Scientist: The target is a DUF2577 domain-containing protein from Bacillales, with this sequence: MLDIIKKASLGAVSNTNPVAFSYGQVTGAEPLQIQVDQRFVLSGSALVLPEAVTECRIELDGRQLLIRRGLEPGDRVLLLRMQGGQSYVVLDRLVDL

The starting minibinder is: GDEEEIRRIVSLAIRAVAAGKRGDFRGMRAALRALAEIAPESANGVAYHRLKRNFAELGDERKRERLKRKLRSKDGPEDFTFEELMDMIAELQ

Computed backbone of the complex, before any changes:
Amino acid sequence: MLDIIKKASLGAVSNTNPVAFSYGQVTGAEPLQIQVDQRFVLSGSALVLPEAVTECRIELDGRQLLIRRGLEPGDRVLLLRMQGGQSYVVLDRLVDL
Amino acid sequence: GDEEEIRRIVSLAIRAVAAGKRGDFRGMRAALRALAEIAPESANGVAYHRLKRNFAELGDERKRERLKRKLRSKDGPEDFTFEELMDMIAELQ
């Protein structure tokens, strides 16, 4: 968490919109790849992945139980674009209503 | 400084999403209020999209459809006041 936050930049160079959300679509899972604005595919160190959007399994009575699936191709995600556009935090998986 | 403010914005956004996911709507609202004081457009965006997730998962069909209609009544998060979004979170209690 702290390393992630330290990589965020320039919030206080602040204008009317210093940190903004944006949207992405998962195009690959292993490795994780997310397309932003149909112009960029992000992967590796450009992506910051909170535990809440990762796969979660627990062991109960010797069995593996899937509590939460990880990101899969086709998923849309809410991104927090850090100023400078070099890193994105994946905040949540989106749904349509 | 600058780095500290960015760190706080990111932390509050993550906290709000995590709270909403686990059904801690009191915690979700608290994190969003703090976020709105320093990054109001981000607070609206986070609230709007997390609410869509929470509403989609409601079992009560009439309540789900009513709340989905409220969210669809405007074009996106920027068209809601922060208090409108907070009121909708309170309906999940």

Every structure and outcome here is a computed prediction, not a lab measurement.

Is the binder mutation Arg7→Met an upgrade over the starting design?

Colleague: No, it's predicted to be a sideways move. With either arginine or methionine at this spot in helix 1, the binder has no reliable placement on the target, so there are no contacts to interpret. The starting design remains the running best.

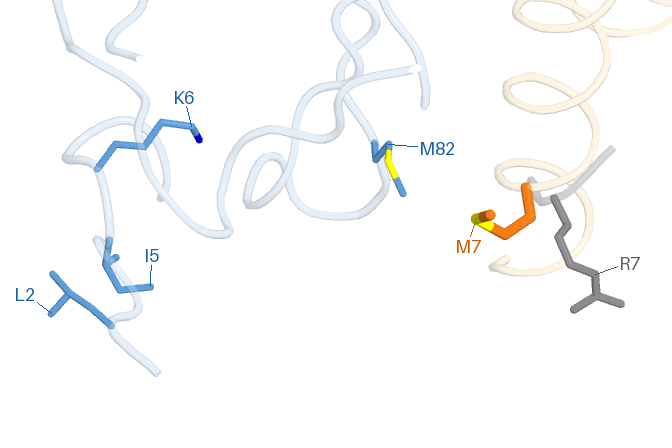
Arg7→Met, with the old side chain in gray, the new one in orange, and target residues Leu2, Ile5, Lys6 and Met82 in blue. These views use one predicted model apiece and draw its polar contacts as dashes; the text follows the consensus of the predictions, so the two can differ.

Scientist: Would the Ile6→Ala design bind better or worse than the running best?

Colleague: Better, by the prediction. The binder now settles into a defined position, with Ala6 on helix 1 just grazing the target's Val19 and Gln83. Since alanine contributes so little contact itself, the likely benefit is the removal of bulk that keeps the helix from seating. Ala6 is carried forward.

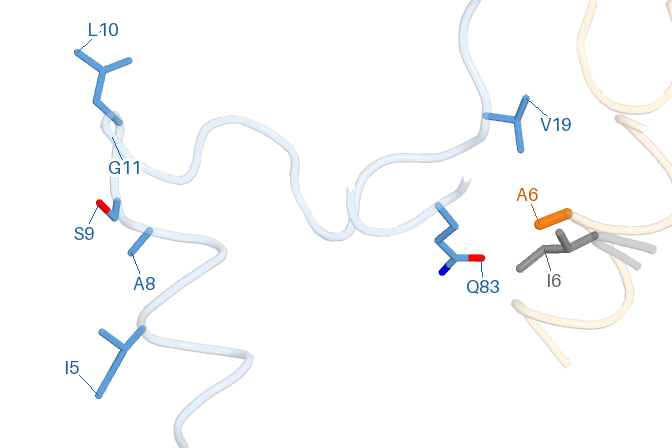
Ile6→Ala, shown with target residues including Val19 and Gln83.

Scientist: How's binding affected by Arg53→Leu?

Colleague: Negatively, in the model. Arg53, on the binder's helix 3, forms a salt bridge with target Asp92, hydrogen-bonds to the backbone of target Arg93 and rests against target Val95, though it also sits near Arg93's positive charge. With leucine, the binder's placement becomes uncertain again. This design may depend on those polar links, or leucine's branched shape may fit poorly. Arg53 stays in the running best.

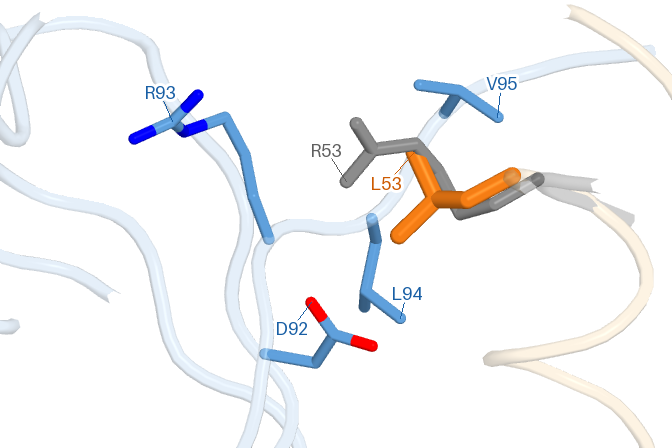
Arg53→Leu, shown with target Asp92, Arg93, Leu94 and Val95.

Scientist: In which direction does Ser42→Ile shift affinity?

Colleague: Upward; predicted affinity rises a great deal. Serine at this helix 3 position only brushes the target's Val19, Ala20 and Phe21, whereas isoleucine nestles against Val19, Phe21 and Leu80. Those strand residues form a hydrophobic patch, which a larger nonpolar side chain probably covers much better than a small hydroxyl group can.

Contacts also appear further along the helix: binder Val46 meets target Phe21, binder Arg53 packs against target Arg93, and binder Ala56 reaches target Val95. Ile42 joins Ala6 in the running best.

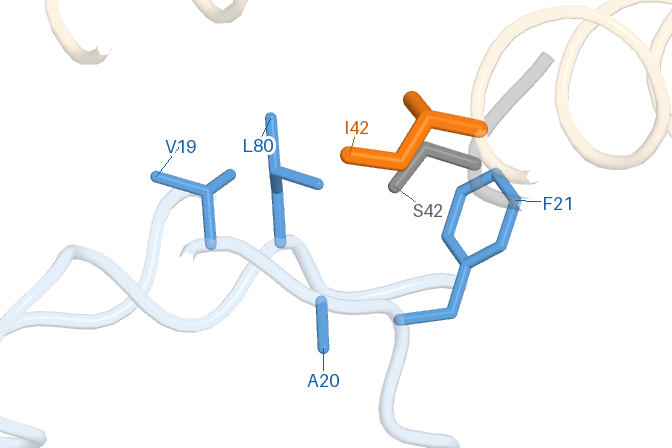
Ser42→Ile, shown with target Val19, Ala20, Phe21 and Leu80.

Scientist: Is Val46→Asp an upgrade for binding?

Colleague: No, it's a large predicted downgrade. Val46, a helical turn beyond the binder's Ile42, lies against target Phe21. Aspartate makes no lasting contact, and the binder adopts a different pose. Burying a carboxylate beside an aromatic ring means giving up water without gaining a charged partner, which plausibly disfavors the original arrangement. Valine stays.

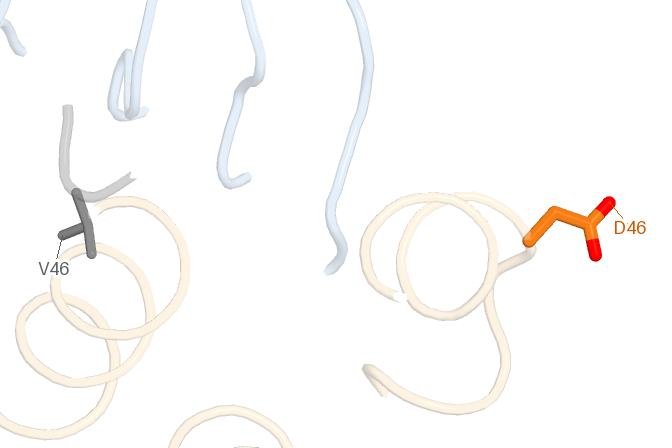
Val46→Asp, with the old binder laid onto the new pose and no target residue close enough to be drawn.

Scientist: Would the His49→Gln design bind better or worse?

Colleague: Far worse, according to the prediction. His49 on helix 3 hydrogen-bonds to the target's Tyr23 and packs against its Tyr23, Leu78 and Leu94. With glutamine, no dependable binding arrangement emerges. Glutamine can form hydrogen bonds too, so the flat, rigid ring of histidine seems to matter, offering a packing surface while aiming its polar atoms. His49 is kept.

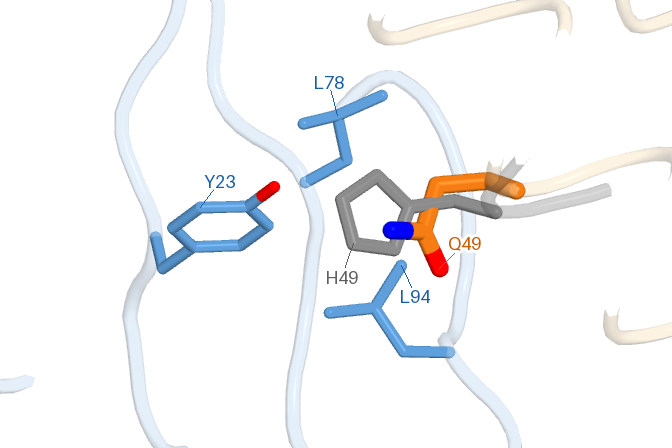
His49→Gln, shown with target Tyr23, Leu78 and Leu94.

Scientist: How's binding affected by Ile42→Thr?

Colleague: Negatively; it's expected to weaken. Where isoleucine sits snugly against target Val19, Phe21 and Leu80, threonine only skims Phe21 and Leu80. Binder Val46 loses target Phe21 and binder Ala56 loses target Val95, although binder Lys52 picks up Val95. Threonine branches like isoleucine but is shorter and polar, so, as with serine, it probably leaves the patch poorly covered. Ile42 stays.

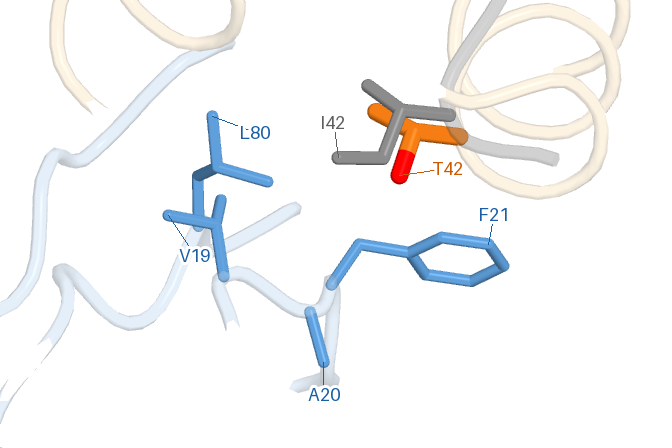
Ile42→Thr, shown with target Val19, Ala20, Phe21 and Leu80.

Scientist: Predict the direction in which Val46→Lys shifts affinity.

Colleague: Downward; modelled affinity drops sharply. Valine's contact with target Phe21 disappears, lysine finds no stable partner, and the binder sits differently on the target. Both a negative and a positive side chain fare badly here, suggesting that this nonpolar spot accommodates neither charge. The running best is unchanged.

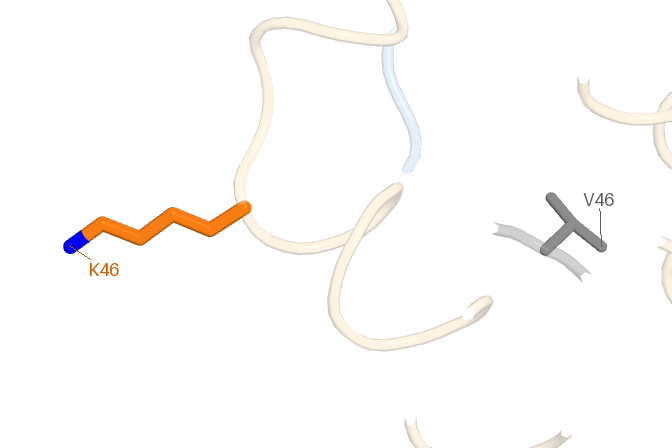
Val46→Lys, with the old binder laid onto the new pose and no target residue near enough to be drawn.

Scientist: Is Val46→Leu an upgrade over the running best?

Colleague: No, it's another large downgrade in predicted binding. Leucine still touches target Phe21, but the surrounding contacts change. Binder His49 trades its hydrogen bond to target Tyr23 for a hydrogen bond and packing with target Asp92. On the binder's helix 1, Ala13 loses target Leu91 and Ile14 loses target Pro50, while Val17 gains Leu91.

Hydrophobicity alone is apparently not enough: leucine's longer, differently branched side chain may nudge both helices out of place. Val46 stays.

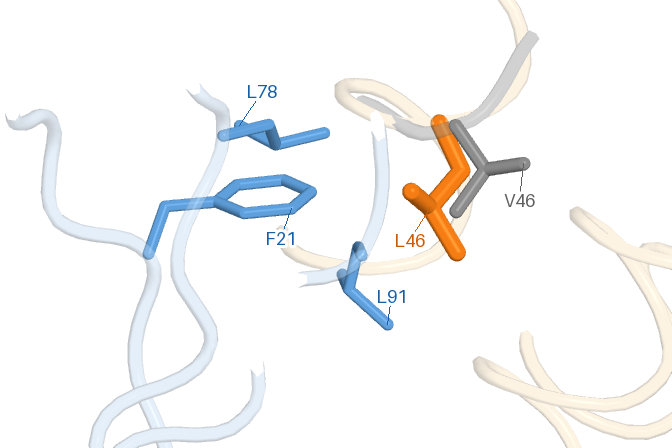
Val46→Leu, shown with target Phe21, Leu78 and Leu91.

Scientist: Would the Ala56→Gly design bind better or worse?

Colleague: Neither; it's predicted to be about the same. Removing this helix 3 methyl group gives up the contact with target Val95. Meanwhile, binder Val17 gains target Leu91, and binder Ile42 exchanges target Val19 for Ala20. The alanine's contact appears to be minor or easily offset. The running best keeps Ala56.

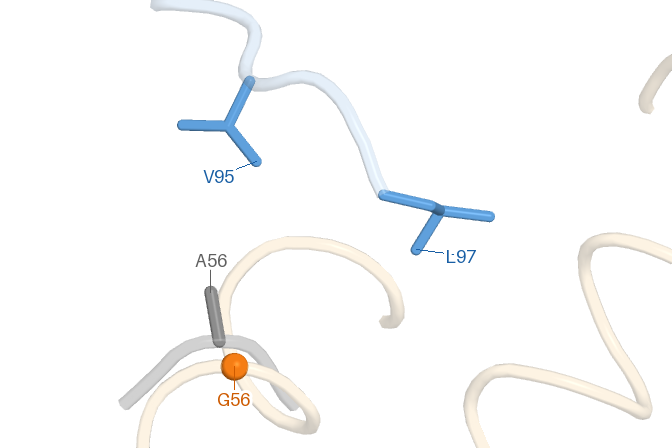
Ala56→Gly, shown with target Val95 and Leu97.

Scientist: How's binding affected by Gly45→Val?

Colleague: Positively, in the prediction. Glycine on helix 3 hardly reaches target Phe21, while valine presses against both Phe21 and Leu78, probably filling a gap over the hydrophobic strands.

Helix 1 gains contacts too, with binder Glu5 and Ile9 meeting target Pro18 and binder Ile14 meeting target Leu91. Some packing is lost, between the binder's Val46, His49 and Ala56 and the target's Phe21, Leu78 and Val95, respectively. Val45 is carried forward with Ala6 and Ile42.

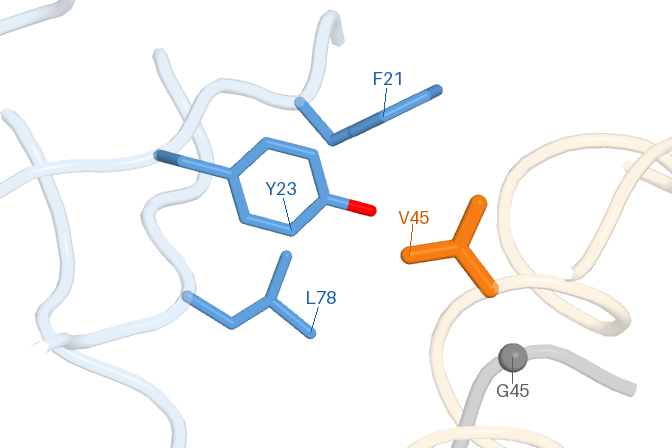
Gly45→Val, shown with target Phe21, Tyr23 and Leu78.

Scientist: Which way does Arg53→Ala shift affinity?

Colleague: Upward; affinity is expected to rise. Alanine keeps the packing against target Val95 but gives up the salt bridge to target Asp92, along with the backbone hydrogen bond and packing at target Arg93. It also removes a positive charge from beside Arg93, and that relief may outweigh the losses.

Leucine removes the charge too and fares worse, so small size may matter as well. That comparison is imperfect, because the leucine design lacks Ile42 and Val45, which could make arginine's links dispensable. Ala53 enters the running best.

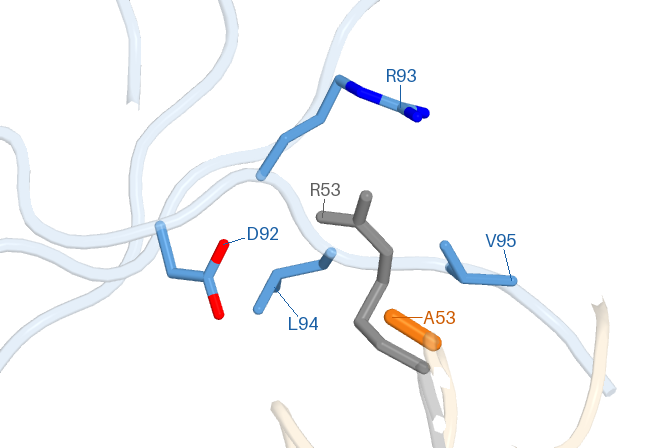
Arg53→Ala, shown with target Asp92, Arg93, Leu94 and Val95.

Scientist: Is Lys21→Leu an upgrade for binding?

Colleague: No, it's a sideways move in the model. Lys21 on helix 1 hydrogen-bonds to the backbone of target Ala52 but lies near the like charge of target Arg68. Leucine instead packs against both residues. Losing the hydrogen bond may roughly cancel the benefit of more packing and less repulsion. Lys21 stays.

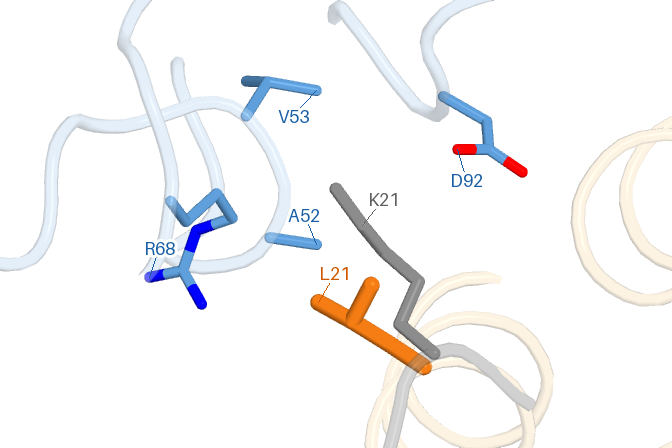
Lys21→Leu, shown with target Ala52, Val53, Arg68 and Asp92.

Scientist: Would the Ala6→Gly design bind better or worse?

Colleague: Neither; computed binding is about the same. In the running best, Ala6 rests against target Pro18 and Met82, whereas glycine only grazes target Val19 and Gln83. Binder Glu5 and Ile9 lose target Pro18, contact with target Val89 passes from binder Val10 to Ile14, and binder Ile42 regains target Val19. Taken with the isoleucine result, this suggests that being small matters more here than any particular contact. Ala6 is retained.

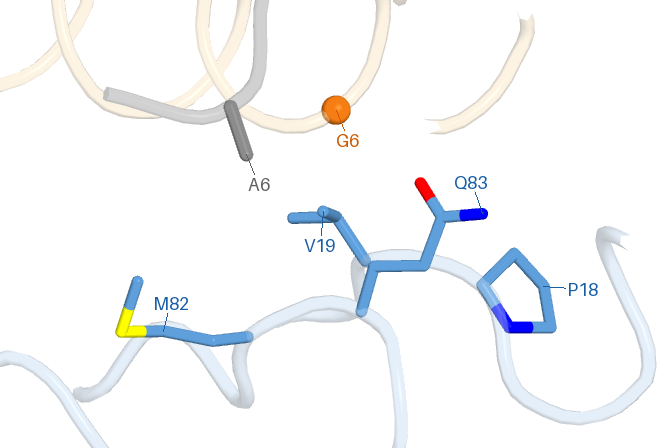
Ala6→Gly, shown with target Pro18, Val19, Met82 and Gln83.

Scientist: How's binding affected by Arg50→Lys?

Colleague: Negatively, as modelled. Both side chains form a salt bridge from helix 3 to target Asp92. Elsewhere, binder Ile9 loses target Pro18 and binder Ile14 loses target Leu91. Yet binder Lys21 leaves target Arg68, packs against target Ala52 and pairs with Asp92, and binder Phe55 gains target Leu97. These mixed changes don't clearly explain the drop. Arg50 stays.

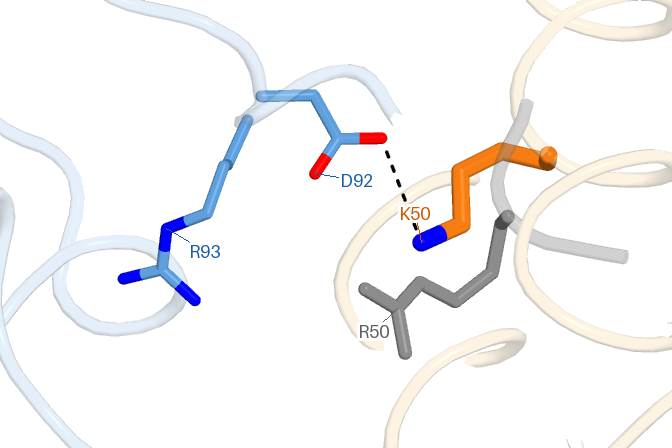
Arg50→Lys, shown with target Asp92 and Arg93.

Scientist: In which direction does Asn54→Ser shift affinity?

Colleague: Neither direction; predicted affinity is essentially unchanged. This helix 3 position makes no consistent contact with the target as either asparagine or serine, which probably explains its tolerance. Binder Ile42 picks up target Val19 without an evident benefit. Asn54 stays.

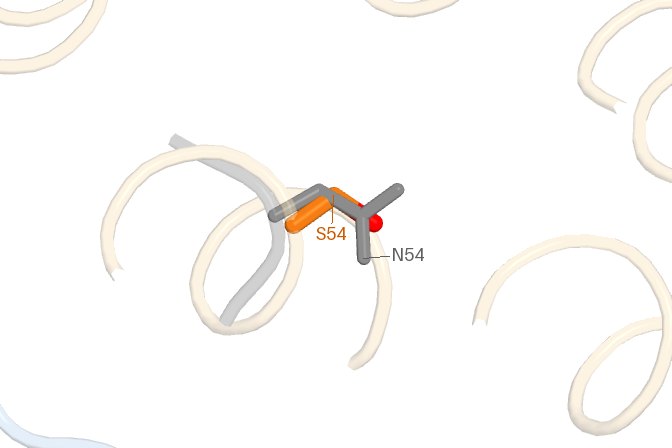
Asn54→Ser, with no target residue close enough to be drawn.

Scientist: Which design is best overall?

Colleague: The one carrying Ile6→Ala + Ser42→Ile + Gly45→Val + Arg53→Ala. It's predicted to bind far better than the start, with a confidently modelled interface. Its sequence is: GDEEEARRIVSLAIRAVAAGKRGDFRGMRAALRALAEIAPEIANVVAYHRLKANFAELGDERKRERLKRKLRSKDGPEDFTFEELMDMIAELQ

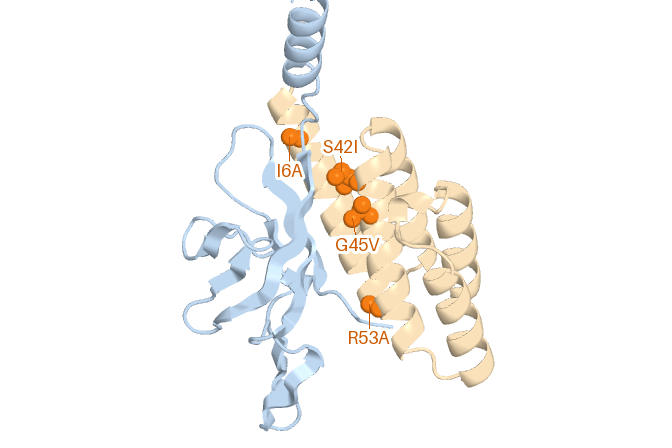
The whole final complex, with the target in pale blue, the binder in pale orange and the side chains that differ from the start as orange spheres.

Scientist: What does this target want from a binder?

Colleague: The predictions favor a closely fitted hydrophobic face over the target's strands, especially its Phe21, Leu78, Leu80 and Leu91. Binder helix 3 supplies the center: a substantial nonpolar isoleucine at 42, compact valines at 45 and 46, and a histidine at 49 that both packs against and hydrogen-bonds to target Tyr23. Further along, they favor arginine at 50, paired with target Asp92, and a small alanine at 53 against target Val95.

Binder helix 1 does best with alanine or glycine at 6, while its Ile9, Val10, Ala13, Ile14 and Val17 extend the nonpolar face. Lys68, Leu71 and Arg72 on binder helix 4 gather around target Leu97, though no mutation tests either of these supporting groups.

The predictions disfavor bulk at binder position 6, small polar residues at 42, and charge at 46. They also caution against seemingly conservative swaps such as leucine at 46, glutamine at 49 and lysine at 50, where shape appears to count as much as general chemistry.